Redesigning a minibinder against a beta/gamma crystallin

The target is a beta/gamma crystallin from Edaphobacter modestus.

Target sequence: MRRGSLLFLSVILLGAKQQPAHYPLPKSADITIGQPQWKQGDIDADSCRQYHLTPEQIRKQFRTYRLLSPGDVHDSYTVFQCWINGTVKVAGKTFTWESRPGNLMETNWPDGAKKMLGGKPSGELKD

Starting binder sequence: LDEVIRRFRRREPDGYVQEAVAATRTPDGGVLLLAADYRADGDPADAVPRYFYYSRENRLLRKVRLR

Predicted complex (target, then binder):
Amino acid sequence: MRRGSLLFLSVILLGAKQQPAHYPLPKSADITIGQPQWKQGDIDADSCRQYHLTPEQIRKQFRTYRLLSPGDVHDSYTVFQCWINGTVKVAGKTFTWESRPGNLMETNWPDGAKKMLGGKPSGELKD
Amino acid sequence: LDEVIRRFRRREPDGYVQEAVAATRTPDGGVLLLAADYRADGDPADAVPRYFYYSRENRLLRKVRLR
């Protein structure tokens, strides 16, 4: 029965599921924040012009948002059609982020790999 | 109502498609919008309904998924 061997491989991969819950920025991080952007003509655009972020809000997002799967985003979050792009520079290396209303951030901090982070689930009702 | 449908129309968040199907005005002046929600690489016939509730100021207030 080869299915037992597959279970062995699944056990080995459990180590990858122990990734950090959060990806906080060091105090030395230099944050650059861009201008709000939105999908032209979308109904979300009407509210997006007032969307803004401060460096303190960005630090809080990196400190408190958790790693999400694509299924988590789809099931528990609203992907608003507006965003702000920015960077963080740490020890001479530049990383990017994209933050959206609805408590979502995409970033390649700290390892260069693209990841989706999220705060409180946004706008979703269950049951 | 046609304007809300046109301005929502179709979204492709993270490998999914959300297409406006219908909308109705709510008593408070907002809009309850029905979208078909399905995987972009899947079969549109497998879409599930998803509701979006917008205030009269076009602020998204709630998103609801039916099971």

All structures and binding effects described here are computed, not measured.

The first design makes the substitution P13W in the binder's first strand, where the proline rests against target V79. Carrying P13W, the complex is predicted to be far more stable than the starting one. The tryptophan keeps V79 and also reaches target R100, probably because its broad ring covers surface that proline cannot. This design becomes the baseline.

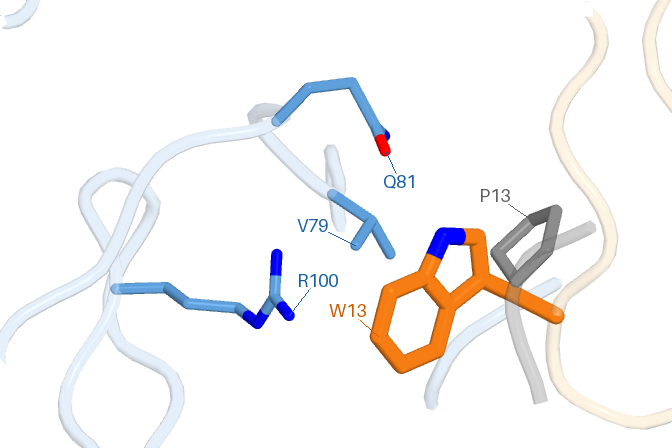
P13W near target V79, Q81 and R100, with the old side chain in gray, the new one in orange and target residues in blue. Dashes in these pictures mark polar contacts in a single prediction; the description keeps to bonds found in a majority of the models.

The next design pairs V4I with L60R. In the binder's helix, V4 touches target I43, while loop residue L60 lies against target F80 and L125. Modelled with the target, this variant seems a much weaker binder. I4 still meets I43, but R60 only grazes target S47 and L125, and the binder shifts. A charged side chain may suit this hydrophobic spot poorly, though the substitutions are not tested separately. Neither is kept.

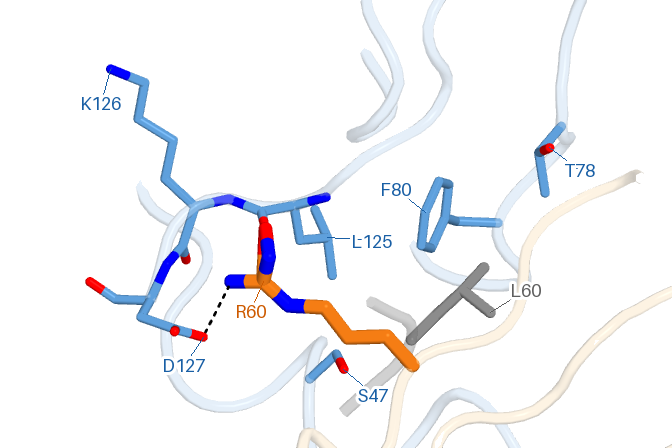
L60R with target S47, F80, L125 and nearby residues.

R7K, L60P and R67S come together. Binder R7, in the helix, forms a salt bridge with target D46, hydrogen-bonds to the backbone of D42 and lies against I43. L60 touches target F80 and L125, and R67 has no lasting contact. These substitutions render the binder less potent in the prediction. The pose moves, K7 retains only its I43 contacts, and neither P60 nor S67 engages the target. Lysine may lack arginine's ability to bond in several directions, but the lost leucine could matter too. The baseline stays.

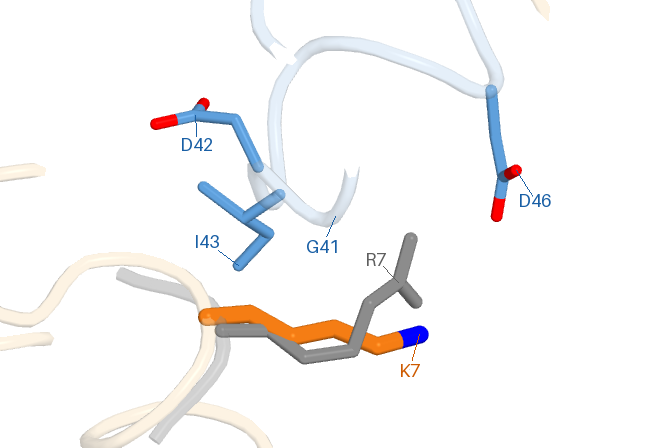
R7K with target G41, D42, I43 and D46.

Y54I changes a tyrosine in the binder's fourth strand that touches target I43 and hydrogen-bonds to D44. Of the baseline and this variant, the better predicted binder is the baseline. Isoleucine keeps I43 but has no hydroxyl to offer D44, and the binder repositions. The tyrosine's reach and polar tip probably help seat it, and Y54 stays.

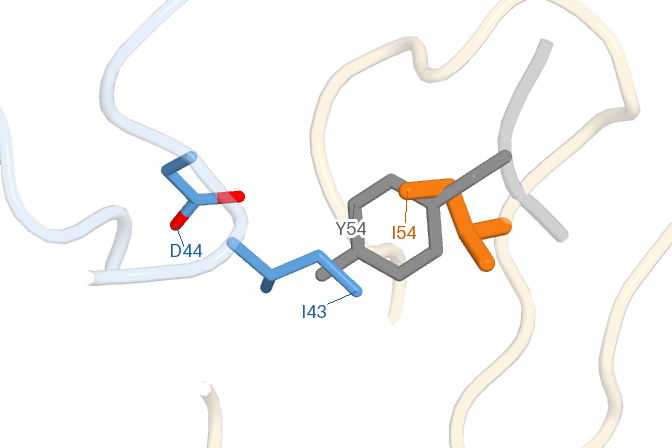
Y54I with target I43 and D44.

V4I returns alongside Y16W. Binder V4 touches target I43, and Y16, in the second strand, lies against target H74. In this variant, predicted recognition of the target is better. I4 makes no steady contact, while W16 stays on H74, and binder W13 now meets that histidine in place of R100. A larger ring may cover H74 better, though credit cannot be divided between the substitutions. Both enter the baseline.

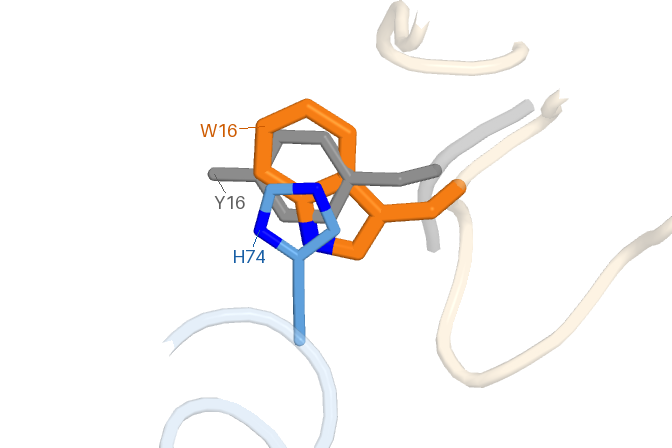
Y16W with target H74.

Another design combines F8M, W13D and D14L. Binder F8, in the helix, brushes target D42 and I43; W13 covers V73, H74 and V79; and loop residue D14 touches P70. With these changes, the binder is expected to bind far worse. No reliable bound arrangement emerges, so new contacts cannot be read. Putting a small charged residue on a largely nonpolar patch makes W13D a plausible cause, but it is not isolated. All three are dropped.

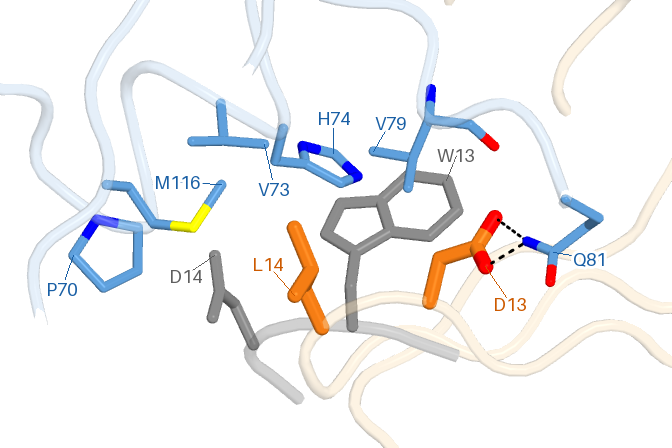
W13D and D14L with target P70, V73, H74, V79 and nearby residues.

E12D, Q18F and N58E follow. Binder strand residues E12 and Q18 have no stable contacts, while loop residue N58 touches target I43 and hydrogen-bonds to D46. Carrying these substitutions, the modelled complex appears more stable than the baseline. D12 remains unengaged, F18 joins W16 against target H74, and E58 only skims S47. The pose shifts, bringing binder W13 to target M116, R59 to S47 and L60 to D44. The added ring and the new seating may outweigh the lost N58 contacts. All three are carried forward.

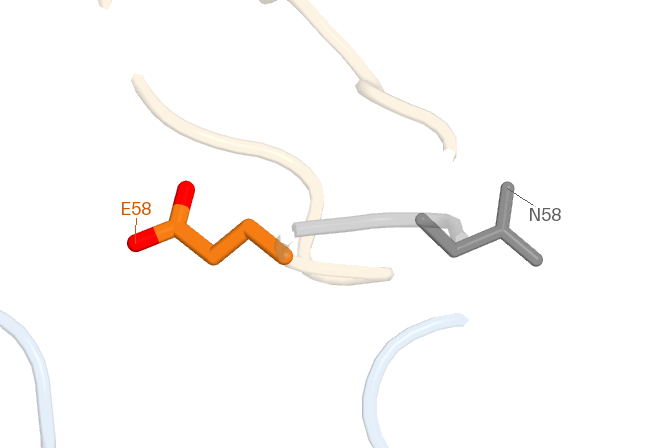
N58E, with the old binder laid onto the new pose and no target residue close enough to be drawn.

The next pair is R11P and K63R. Binder R11, in the first strand, forms salt bridges with target D42 and D44. Loop residue K63 hydrogen-bonds to the backbone of target H74 and Y77 and lies along T78. The modelled variant is seemingly a much weaker binder, and its placement is uncertain. Proline removes the charge and can disrupt a strand, while arginine's wide tip may not fit where lysine's does. Either could be responsible, and the baseline is unchanged.

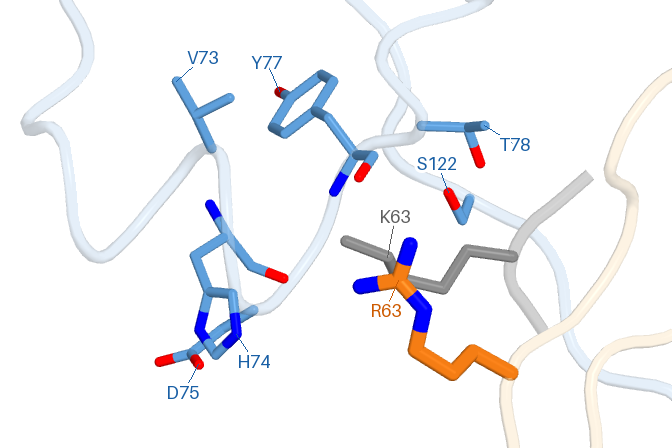
K63R, with the variant laid onto the earlier design's pose, near target H74, Y77 and T78.

I5M, D14E and A35V are tried together. Binder I5, in the helix, and A35, in the third strand, make no steady target contact, and D14 only brushes target P70. The substitutions render the binder more potent in the prediction. M5 and V35 remain unengaged, but E14 forms a salt bridge with target K114. Glutamate's extra methylene probably brings the charge within reach, although the other two could help indirectly. This becomes the baseline.

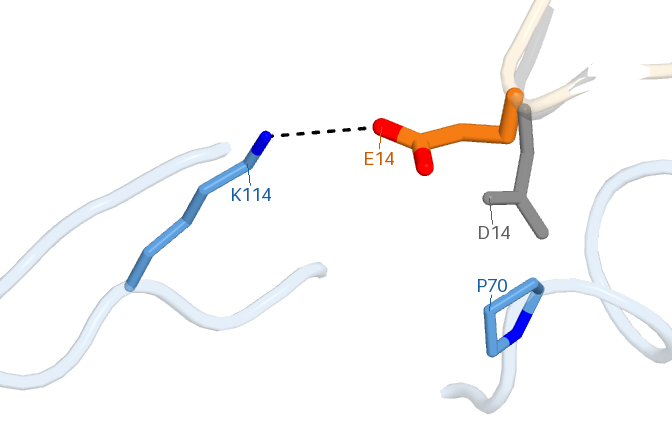
D14E with target P70 and K114.

R11K is paired with R50F. Besides bridging to target D42 and D44, binder R11 touches Q81, while R50, in the fourth strand, lies against target L125. Between baseline and variant, the prediction favors the baseline by a wide margin. K11 holds no steady contact, F50 scarcely reaches L125, and the shifted binder loses its salt bridge to target K114. Positive charge alone may be insufficient at position 11, though R50F could share the blame. Both arginines stay.

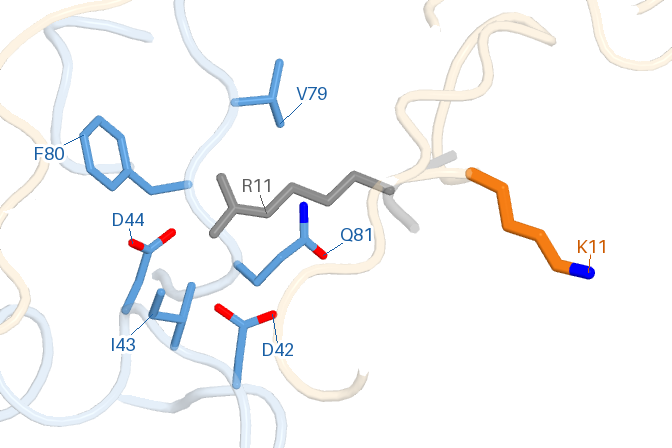
R11K with target D42, D44, Q81 and nearby residues.

R7H comes with R59M. Binder R7 bonds to the backbone of target G41 and D42, lies against I43 and pairs with D46. Loop residue R59 touches target S47 and hydrogen-bonds to Q50. In this variant, computed recognition of the target is far poorer, with no dependable binding position. Histidine is shorter and mostly uncharged, and methionine is a poor hydrogen-bonding partner, so both polar attachments may be weakened. Neither substitution is kept.

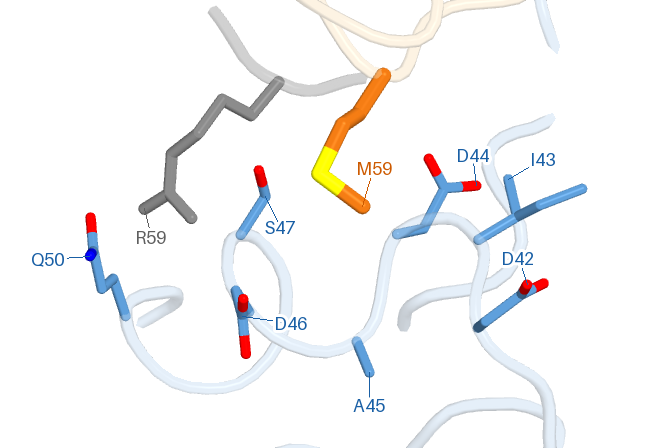
R59M with target D46, S47, Q50 and nearby residues.

R7A and E58S change the same arginine, with its contacts to target G41, D42, I43 and D46, and a binder glutamate that only skims target S47. As for this pair, the binder is predicted to end up binding much worse. S58 skims S47 as before, whereas A7 keeps only a touch on I43. Losing the arginine's salt bridge and hydrogen bonds is the likelier cause, consistent with the other designs that replace it. The baseline holds.

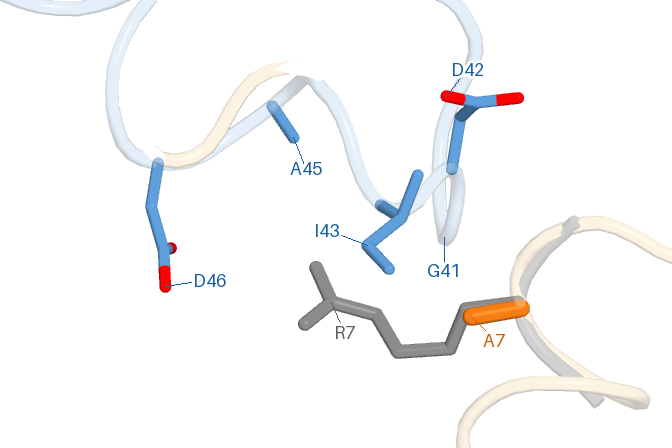
R7A with target G41, D42, I43, A45 and D46.

L61F and R65H both fall in the binder's C-terminal loop. L61 lies against target I43 and bonds through its backbone to D44, while R65 touches target K126 and forms a salt bridge with D127. Carrying both, the complex is predicted to be far less stable, and no trustworthy pose is found. Phenylalanine may crowd the leucine's site, or histidine may fail to sustain the salt bridge. Both are set aside.

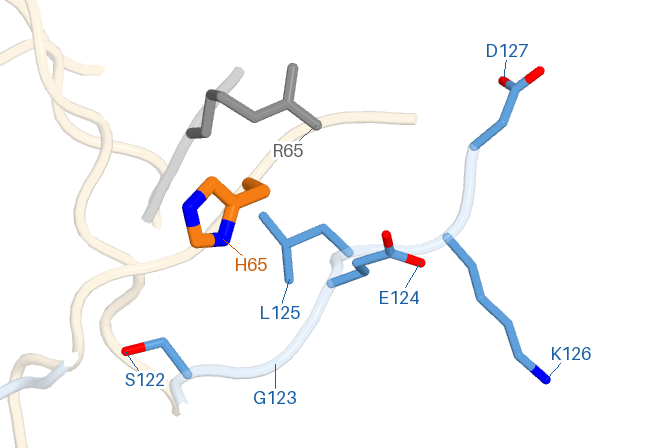
R65H with target L125, K126, D127 and nearby residues.

The next design makes W13Y, R62K and K63G. Binder W13 covers target P70, V73, V79 and M116. R62 touches target F80 and bonds to the backbone of S122, and K63 bonds to the backbone of H74 and Y77 while lying along T78, G123 and L125. Modelled with the target, the variant seems a far weaker binder and has no well-defined placement. Each substitution shrinks an engaged side chain, and glycine may also loosen the loop, so the cause cannot be narrowed down. None is retained.

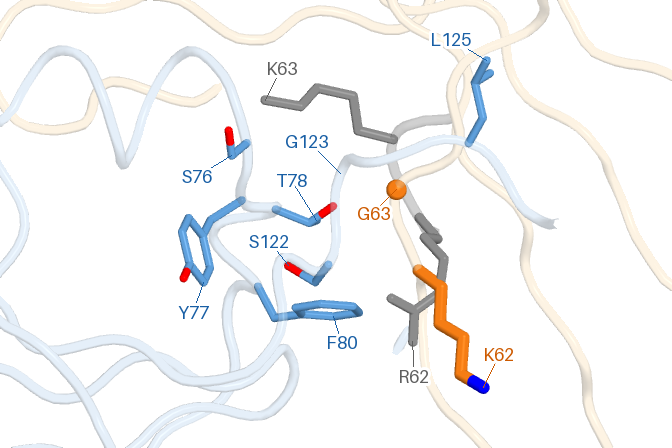
K63G and R62K with target Y77, T78, F80, S122 and nearby residues.

R11F alone replaces the binder arginine that bridges to target D42 and D44 and touches Q81. It renders the binder far less potent in the prediction, leaving no credible bound arrangement. A neutral ring cannot pair with aspartates. Taken with the proline and lysine designs, this suggests that the site depends on arginine's charge and its broad hydrogen-bonding tip. R11 stays.

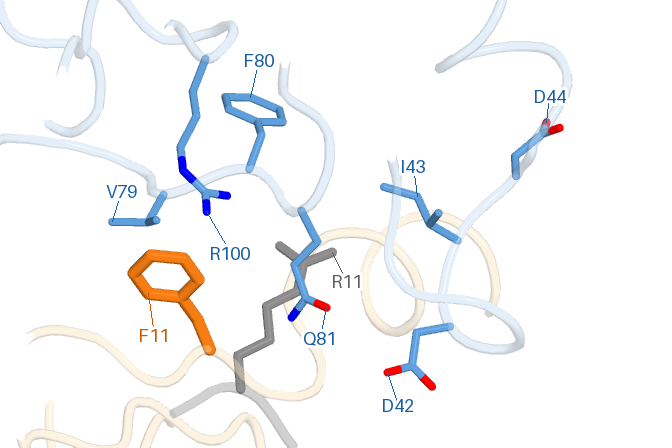
R11F with target D42, D44, Q81 and nearby residues.

Y54F, R62H and K63Y are combined. Binder Y54 now touches only target I43, R62 engages F80 and S122, and K63 lies along T78 and bonds to the backbone of H74 and Y77. Of the two designs, the baseline is by far the better predicted binder. F54 keeps I43, but H62 loses steady contact and Y63 retains only T78. The loop substitutions look more suspect, probably because rings cannot reproduce the backbone bonds made by long, flexible basic side chains. The baseline is kept.

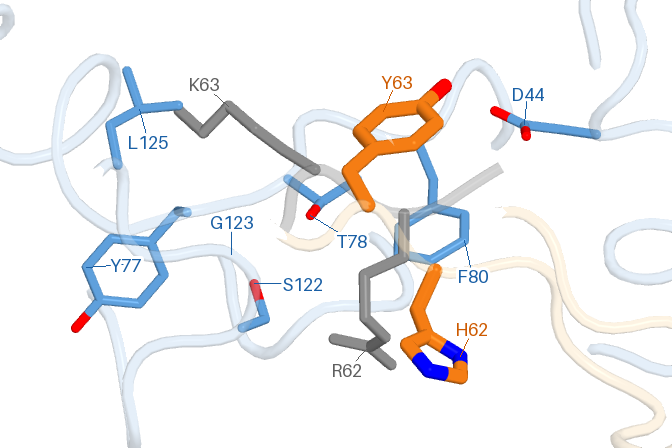
K63Y and R62H with target Y77, T78, F80, S122 and nearby residues.

E14K reverses the charge of the binder loop residue that pairs with target K114. In this variant, predicted recognition of the target is much poorer. K14 finds a salt bridge with target E106 instead, and binder W16 gains contacts, but binder D37, R50 and K63 lose their packing against target H74, L125 and T78, respectively. A positive charge near K114 may be unfavorable, and the new pairing apparently does not compensate. E14 stays.

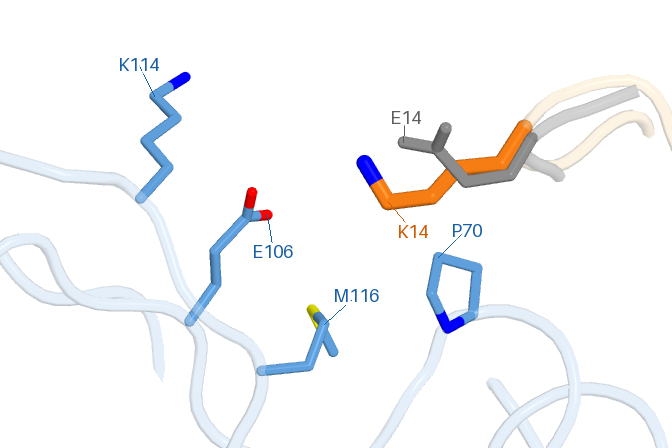
E14K with target P70, E106, K114 and M116.

The best design overall carries V4I, I5M, E12D, P13W, D14E, Y16W, Q18F, A35V and N58E. It is predicted to bind far better than the starting binder, and its interface is modelled with confidence.

Final binder sequence: LDEIMRRFRRRDWEGWVFEAVAATRTPDGGVLLLVADYRADGDPADAVPRYFYYSREERLLRKVRLR

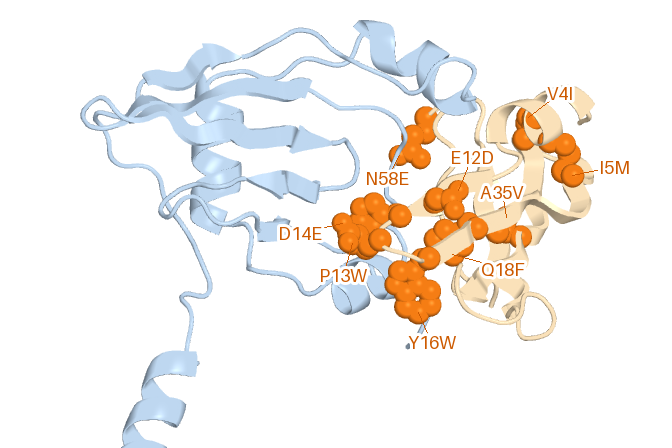
The final complex, with the target in pale blue, the binder in pale orange and side chains that differ from the start as orange spheres.

Against this target, the predictions favor arginines at binder positions 7 and 11, facing the acidic stretch of target D42, D44 and D46. They favor tryptophan at 13 over target P70, V73, V79 and M116, aromatic rings at 16 and 18 beside H74, and glutamate at 14 opposite K114. Tyrosine at 54 and leucines at 60 and 61 supply packing around target I43 and F80. In the binder's C-terminal loop, R59, R62 and K63 provide hydrogen bonds, largely to the target's backbone, and R65 pairs with target D127.

The predictions argue against positive charge at 14, shrinking the side chains at 13 or 54, and putting arginine or proline at 60. They also discourage replacing the engaged basic residues, even by swapping lysine and arginine. Only positions 11, 13, 14 and 54 are tested through single substitutions, so the other preferences are more tentative.